# Substitutions in an antibody Fv against a bacterial cupin domain-containing protein

Target, a cupin domain-containing protein (residues unprefixed): MSNIEYLRIFADEEGCSHFETKTVDLATRSYAPPAPSLNASVMESADNSVFLELPIGWFGDWHPTPVRQWLVLMTGTCEFEVGDGEKAIRKAGDIIMLDDLTGNGHQAKVLGDEPVRITAIHFS

Starting Fv (heavy chain H: and light chain L:, each numbered sequentially): VH: QVQLVQSGAEVKKPGSSVKVSCKASGYNPTLGYIEWVRQAPGQGLEWMGIINAWAGIPDYNQRFKGRVTITADESTSTAYMELSSLRSEDTAVYYCARWIWLGGVQILLWGQGTLVTVSS VL: DIVMTQTPLSLSVTPGQPASISCRSSQSLLGLFNKILLHWYLQKPGQSPQLLIYEASNRYSGVPDRFSGSGSGTDFTLKISRVEAEDVGVYYCMQDLQQPLTFGQGTKLEIK

Here is the predicted structure of the unmutated complex.
């Protein structure tokens, strides 16, 4: 079985945010015939996509996500902190689901000497 | 609740420098991004600069031509704005401000202001 | 820099009468998530600016309902339906769509 791991940030019923490691399952499917079959997830309708750049030294103090969204990290290194005090470092190739729509949210910091560039995909 | 408390009024001579402090206080007194804005008597609001207190990285209004220096000390939750080579035109109230998340709204929280008077 | 232009720069109003203040920006203030990044502040004599209206049309908590904001794109209006003595001060529009923060010149409101 093939899958993709991602880090989910979500708020509990008391508004405290947490990390959760989750997976997206991939199944063999015909996607673009006559090209051979490939492994794909179930489809989910999306609202918008946007490219973001977090400059070197960028600091996002405690905030909830404005929308449920994928963050696909393209460059750089980012540290996330959640309401229970846990921290996670994510780098290019990592995928995050921002799902902390309520509460005080999370904190994020750009580490190192490279900007963090992100493809974000929004869901309603 | 978070508050920004600034240093007291100062009287300065032309050609000297002034350093205004801005201390974040309250339950979780992080600085974050601190904006500096001034207001000359009877005049509007003029943006001076900003600091990313986490990284210690400032950005300045070029109208001050390198006379402004903005710094932060996270260990004391205090930001500083220093204006050098003072002129009489620099007489103003100097404000610090930061963005806060409050009740589902991002708002700009202002300090009480610091009067700096430049006179001979 | 985004230039913010207020008109009028001064108002003298009889208590109980309406007032209207215009703000024009040099470019659209529409940000992400359809948010209009235009805000109105009142600076009462001897005080720091206090928020009245955020995102063009939303009253901040505790602001009386005689204050209303409207507009989109580059043209915005603050209205006071019935001016009271406590409304005296200088009104500023401010944009935070992009750095640097910029303010209108201010509109001084006085009671006749």
């Amino acid at each position: 079985m093939s899958n993709i791991e991602y880090l989910r940030i979500f708020a509990d019923e008391e508004g405290c945010s947490h990390f959760e490691t989750k997976t997206v399952d991939l199944a063999t499917r015909s996607y673009a015939p006559p090209a051979p079959s490939l492994n794909a997830s179930v489809m989910e309708s999306a609202d918008n996509s946007v490219f973001l750049e977090l400059p070197i030294g960028w600091f996002g103090d405690w905030h909830p996500t404005p929308v449920r969204q994928w963050l696909v990290l393209m460059t750089g290194t980012c540290e996330f902190e959640v309401g229970d005090g846990e921290k996670a470092i994510r780098k290019a190739g990592d995928i995050i689901m921002l799902d902390d729509l309520t509460g005080n949210g999370h904190q994020a910091k750009v580490l190192g000497d490279e900007p963090v560039r992100i493809t974000a995909i929004h869901f309603s | 609740q978070v508050q920004l408390v600034q240093s007291g009024a100062e009287v300065k001579k032309p050609g000297s420098s002034v350093k205004v402090s801005c201390k974040a206080s309250g339950y979780n007194p992080t600085l974050g991004y601190i904006e500096w804005v001034r207001q000359a008597p009877g005049q509007g609001l003029e943006w001076m600069g900003i600091i990313n207190a986490w990284a210690g990285i400032p950005d300045y209004n070029q109208r001050f031509k390198g006379r402004v220096t903005i710094t932060a000390d996270e260990s004391t939750s205090t930001a500083y704005m220093e204006l050098s080579s003072l002129r009489s035109e620099d007489t103003a109230v100097y404000y610090c401000a930061r963005w806060i998340w409050l009740g589902g709204v991002q708002i700009l929280l202002w300090g009480q202001g610091t009067l700096v008077t430049v006179s001979s | 820099d985004i230039v913010m232009t207020q008109t009028p720069l001064s108002l003298s109003v009889t208590p109980g009468q309406p007032a209207s203040i215009s703000c024009r920006s040099s470019q659209s203030l529409l940000g992400l998530f359809n948010k209009i990044l235009l805000h109105w502040y009142l600076q009462k004599p001897g005080q720091s600016p206090q928020l009245l209206i955020y995102e063009a049309s939303n009253r901040y908590s505790g602001v009386p309902d005689r204050f209303s904001g409207s507009g989109s794109g580059t043209d915005f209006t603050l209205k006071i339906s019935r001016v009271e003595a406590e409304d005296v001060g200088v009104y500023y529009c401010m944009q935070d769509l992009q750095q640097p923060l910029t303010f209108g010149q201010g509109t001084k409101l006085e009671i006749k």

All structures here are computed models, so every effect on binding is a prediction rather than a measurement.

## 1. H:Y33S and L:F33V

The variant bearing H:Y33S and L:F33V is predicted to fall far below the starting design, our first baseline. In that design, H:Tyr33 lies against target Phe59 and hydrogen-bonds to its backbone, while L:Phe33 rests on Pro66, Val67 and His122. With both rings replaced by small side chains, the Fv cannot be placed reliably, and either loss could be responsible.

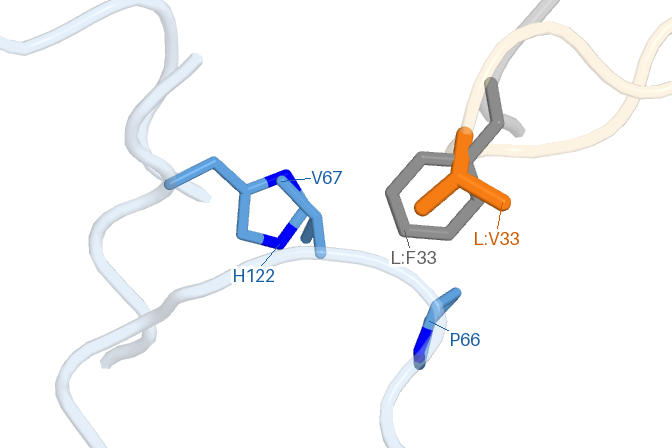
L:F33V beside target Pro66, Val67 and His122, with the old side chain gray, the new one orange and target residues blue. These views use one predicted model apiece and draw its polar contacts as dashes; the discussion ignores those that don't recur across predictions.

## 2. H:I57L, H:W101E and L:F33D

Together, H:I57L, H:W101E and L:F33D are expected to lower affinity sharply. H:Ile57 only grazes the target, but H:Trp101 covers Pro64 and L:Phe33 covers the Pro66 patch. No dependable binding mode emerges, plausibly because carboxylates are poor partners for these largely nonpolar surfaces.

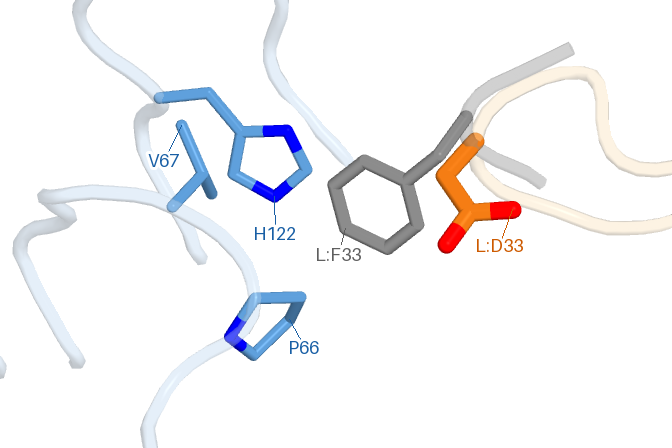
L:F33D overlaid on the baseline pose, near target Pro66, Val67 and His122.

## 3. H:T30N, H:G32Y and L:F33V

With H:T30N, H:G32Y and L:F33V, the Fv is expected to bind much less tightly. In the baseline, H:Thr30 hydrogen-bonds to Asp61, and H:Gly32 skims Phe59 and Asp61. The variant's placement is uncertain. Tyrosine may crowd the space glycine leaves, or valine may cover too little of the Pro66 patch.

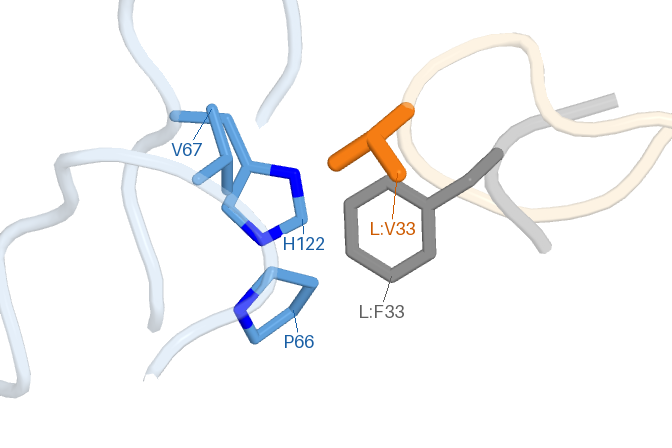
L:F33V with target Pro66, Val67 and His122.

## 4. H:T30N, H:W54Y and L:I36T

The variant bearing H:T30N, H:W54Y and L:I36T is predicted to outperform the baseline, and replaces it. Like the tryptophan before it, H:Tyr54 in CDR-H2 sits against Gly57, Phe59 and Lys109. It gives up Leu111 but gains a hydrogen bond to the Val110 backbone.

H:Asn30 loses threonine's bond to Asp61 and only brushes the target, while L:36 makes no lasting contact either way. The tyrosine hydroxyl is thus a plausible source of the gain, though it is not tested alone.

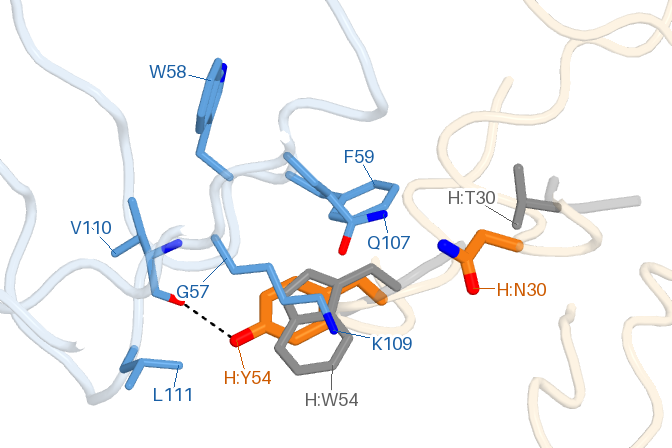
H:W54Y and H:T30N among target Gly57, Phe59, Gln107, Lys109, Val110 and Leu111.

## 5. H:P29K and L:Q99E

H:P29K and L:Q99E are expected to raise affinity, and both join the baseline. These positions, in CDR-H1 and CDR-L3, have no persistent target contact before or after, so contacts do not explain the gain.

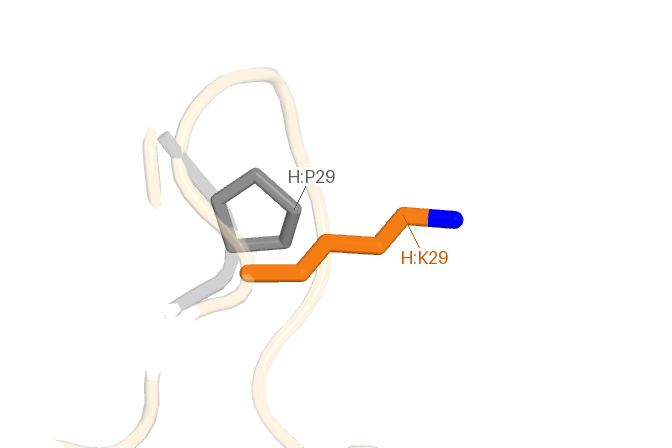
H:P29K, with no target residue near enough to draw.

## 6. H:Y33V and H:Y54I

With H:Y33V and H:Y54I, binding is expected to be far weaker. Both baseline tyrosines touch Phe59 and hydrogen-bond to the target backbone, and H:Tyr54 now also reaches Trp58. Branched aliphatic side chains offer neither a flat ring nor a hydroxyl, which may be why no convincing complex is modeled.

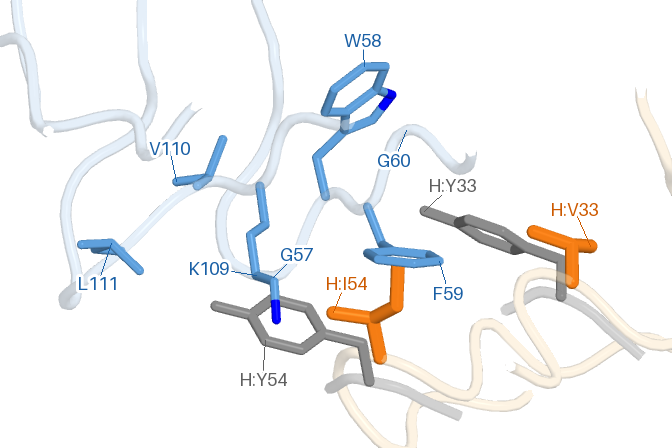
H:Y54I and H:Y33V overlaid on the baseline pose, near target Gly57 to Gly60 and Lys109 to Leu111.

## 7. H:Y54W and H:I107V

The variant bearing H:Y54W and H:I107V is predicted to underperform the baseline. Restoring tryptophan recovers Leu111 but forfeits Trp58 and the Val110 hydrogen bond. Neither residue at H:107 engages the target steadily. This agrees with variant 4 in suggesting a preference for tyrosine at H:54, although H:I107V could act indirectly.

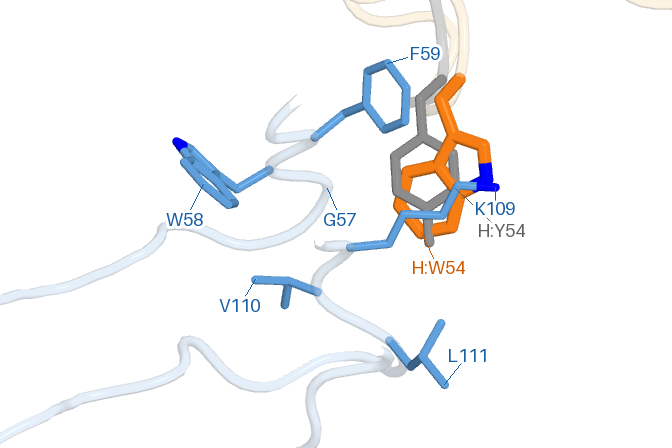
H:Y54W with target Gly57 to Phe59 and Lys109 to Leu111.

## 8. H:Y54E and L:F33L

H:Y54E and L:F33L are expected to reduce affinity greatly. Aromatic rings disappear from two separate patches, and the new contacts cannot be assigned with confidence. Glutamate might seem a partner for Lys109, and leucine is still hydrophobic, but together they apparently cannot replace the ring packing.

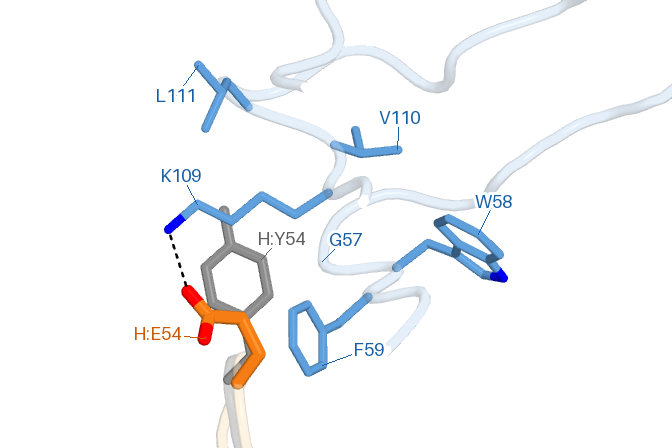
H:Y54E with target Gly57 to Phe59 and Lys109 to Leu111.

## 9. H:N30D and L:F33Y

With H:N30D and L:F33Y, the Fv is expected to bind about as tightly, and the baseline stays. H:Asn30 by now rests on Phe59; aspartate keeps that contact and adds a hydrogen bond to Gln107. L:Tyr33 retains Pro66, Val67 and His122, suggesting that either ring suits this patch. Elsewhere H:Tyr54 loses Trp58, so small gains and losses may cancel.

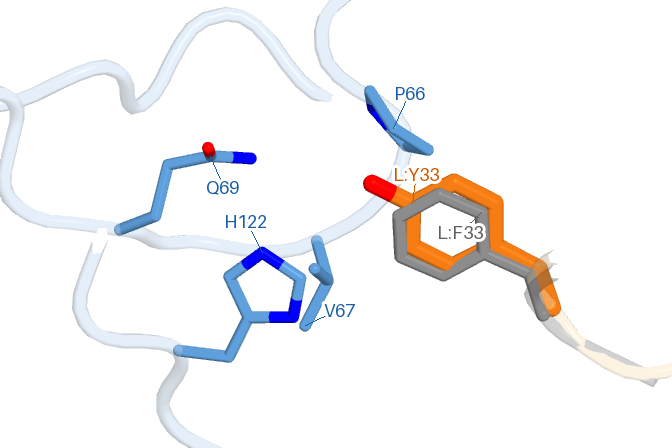
L:F33Y with target Pro66, Val67, Gln69 and His122.

## 10. H:N52Q and H:W101V

The variant bearing H:N52Q and H:W101V is predicted to trail the baseline by a wide margin. H:Asn52 hydrogen-bonds to the Gly57 backbone, and H:Trp101 in this baseline both covers Pro64 and bonds to the Gly103 backbone. The variant has no trustworthy placement. Glutamine may be too long for the first bond, while valine lacks both the indole's broad face and its NH.

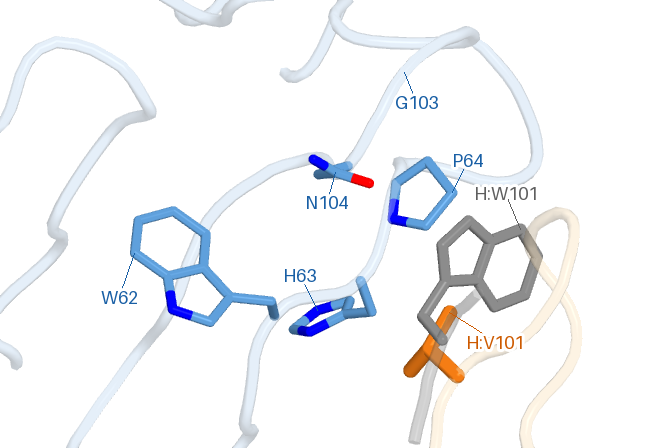
H:W101V with target Trp62, His63, Pro64, Gly103 and Asn104.

## 11. H:W99F and H:Q106S

H:W99F and H:Q106S are expected to increase affinity, and both are carried forward. Neither CDR-H3 position holds a stable target contact in either form. Smaller side chains might help the loop settle, but the contacts offer no explanation.

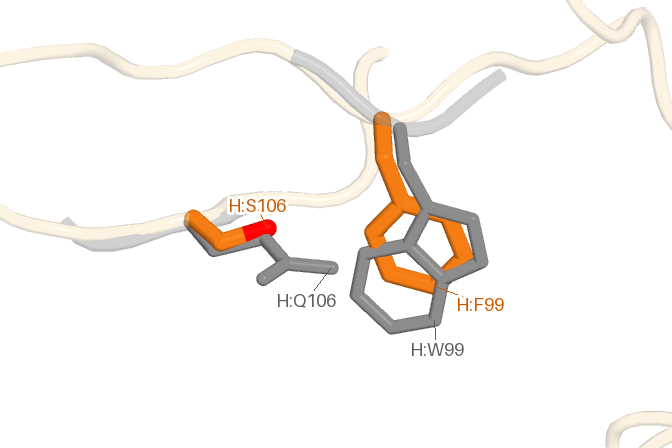
H:W99F and H:Q106S, with no target residue close enough to show.

## 12. H:Y33F and H:Y54L

With H:Y33F and H:Y54L, the Fv is expected to bind far less tightly. Phenylalanine keeps a ring and leucine keeps nonpolar bulk, but neither side chain can hydrogen-bond to the Phe59 or Val110 backbone. The complex is no longer modeled reliably, suggesting that hydrophobicity alone is insufficient for at least one position.

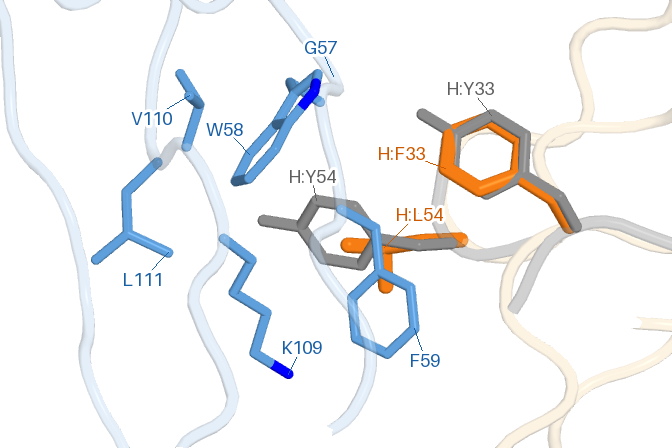
H:Y54L and H:Y33F overlaid on the baseline pose, near target Gly57 to Phe59 and Lys109 to Leu111.

## 13. H:Y33G, H:N52R and H:Y54H

The variant bearing H:Y33G, H:N52R and H:Y54H is predicted to perform far worse than the baseline. H:His54 preserves tyrosine's contacts, including the Val110 bond. However, H:Gly33 hardly reaches Phe59, H:Arg52 merely leans on Gly57, and both positions lose their bonds to the target backbone.

Elsewhere, H:Ile57 gains packing against Ile56, while H:Asn28 loses a hydrogen bond to Asp61. The contacts implicate H:33 and H:52 more than H:54.

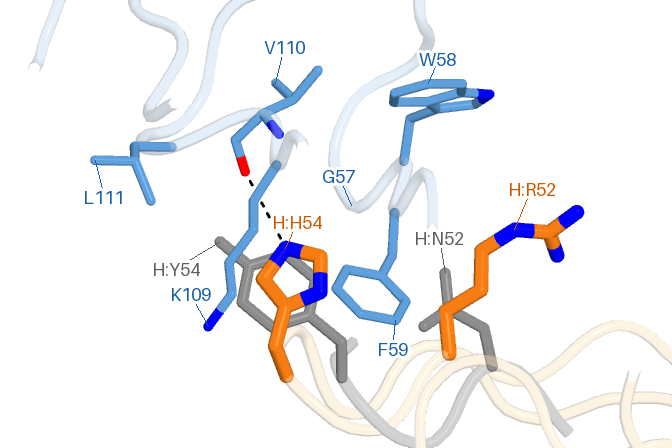
H:Y54H and H:N52R with target Gly57 to Phe59 and Lys109 to Leu111.

## 14. H:G32I and H:W101V

H:G32I and H:W101V are expected to weaken affinity severely. As in variant 10, the indole that meets Pro64 and Gly103 is gone, and the binding mode becomes uncertain. Isoleucine may also be too bulky where H:Gly32 approaches Phe59, so the cause cannot be isolated.

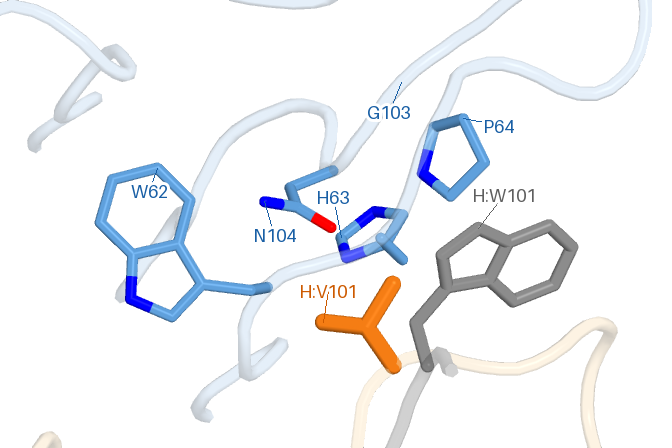
H:W101V beside target Trp62 to Pro64, Gly103 and Asn104.

## The best design and what the target wants

Variant 11 is best overall, carrying H:P29K, H:T30N, H:W54Y, H:W99F, H:Q106S, L:I36T and L:Q99E. It is predicted to bind far better than the start, with moderate confidence in the modeled interface.

Final Fv: VH: QVQLVQSGAEVKKPGSSVKVSCKASGYNKNLGYIEWVRQAPGQGLEWMGIINAYAGIPDYNQRFKGRVTITADESTSTAYMELSSLRSEDTAVYYCARFIWLGGVSILLWGQGTLVTVSS VL: DIVMTQTPLSLSVTPGQPASISCRSSQSLLGLFNKTLLHWYLQKPGQSPQLLIYEASNRYSGVPDRFSGSGSGTDFTLKISRVEAEDVGVYYCMQDLQEPLTFGQGTKLEIK

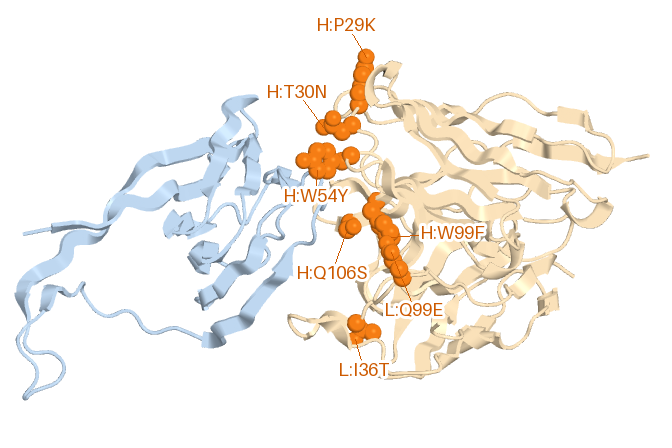
The final complex, with the target pale blue, the binder pale orange and substituted side chains as orange spheres.

The predictions favor aromatic side chains that both pack and hydrogen-bond to the target backbone: H:Tyr33 at Phe59, H:Tyr54 between the Gly57 loop and the strand bearing Lys109 and Val110, and H:Trp101 at Pro64 and Gly103. At L:33, they favor phenylalanine or tyrosine against Pro66, Val67 and His122.

Around these rings, H:Asn52 bonds to Gly57 while H:Ala55 packs against it, and asparagine or aspartate at H:30 meets Phe59. Target Asp61 takes a hydrogen bond from H:Asn28 and a salt bridge from H:Arg98. Loop positions without direct contacts can also bring predicted gains.

The predictions disfavor small, aliphatic or acidic replacements for the interface rings, and possibly extra bulk at H:32 or H:52. Because every variant combines substitutions, each of these preferences remains an inference.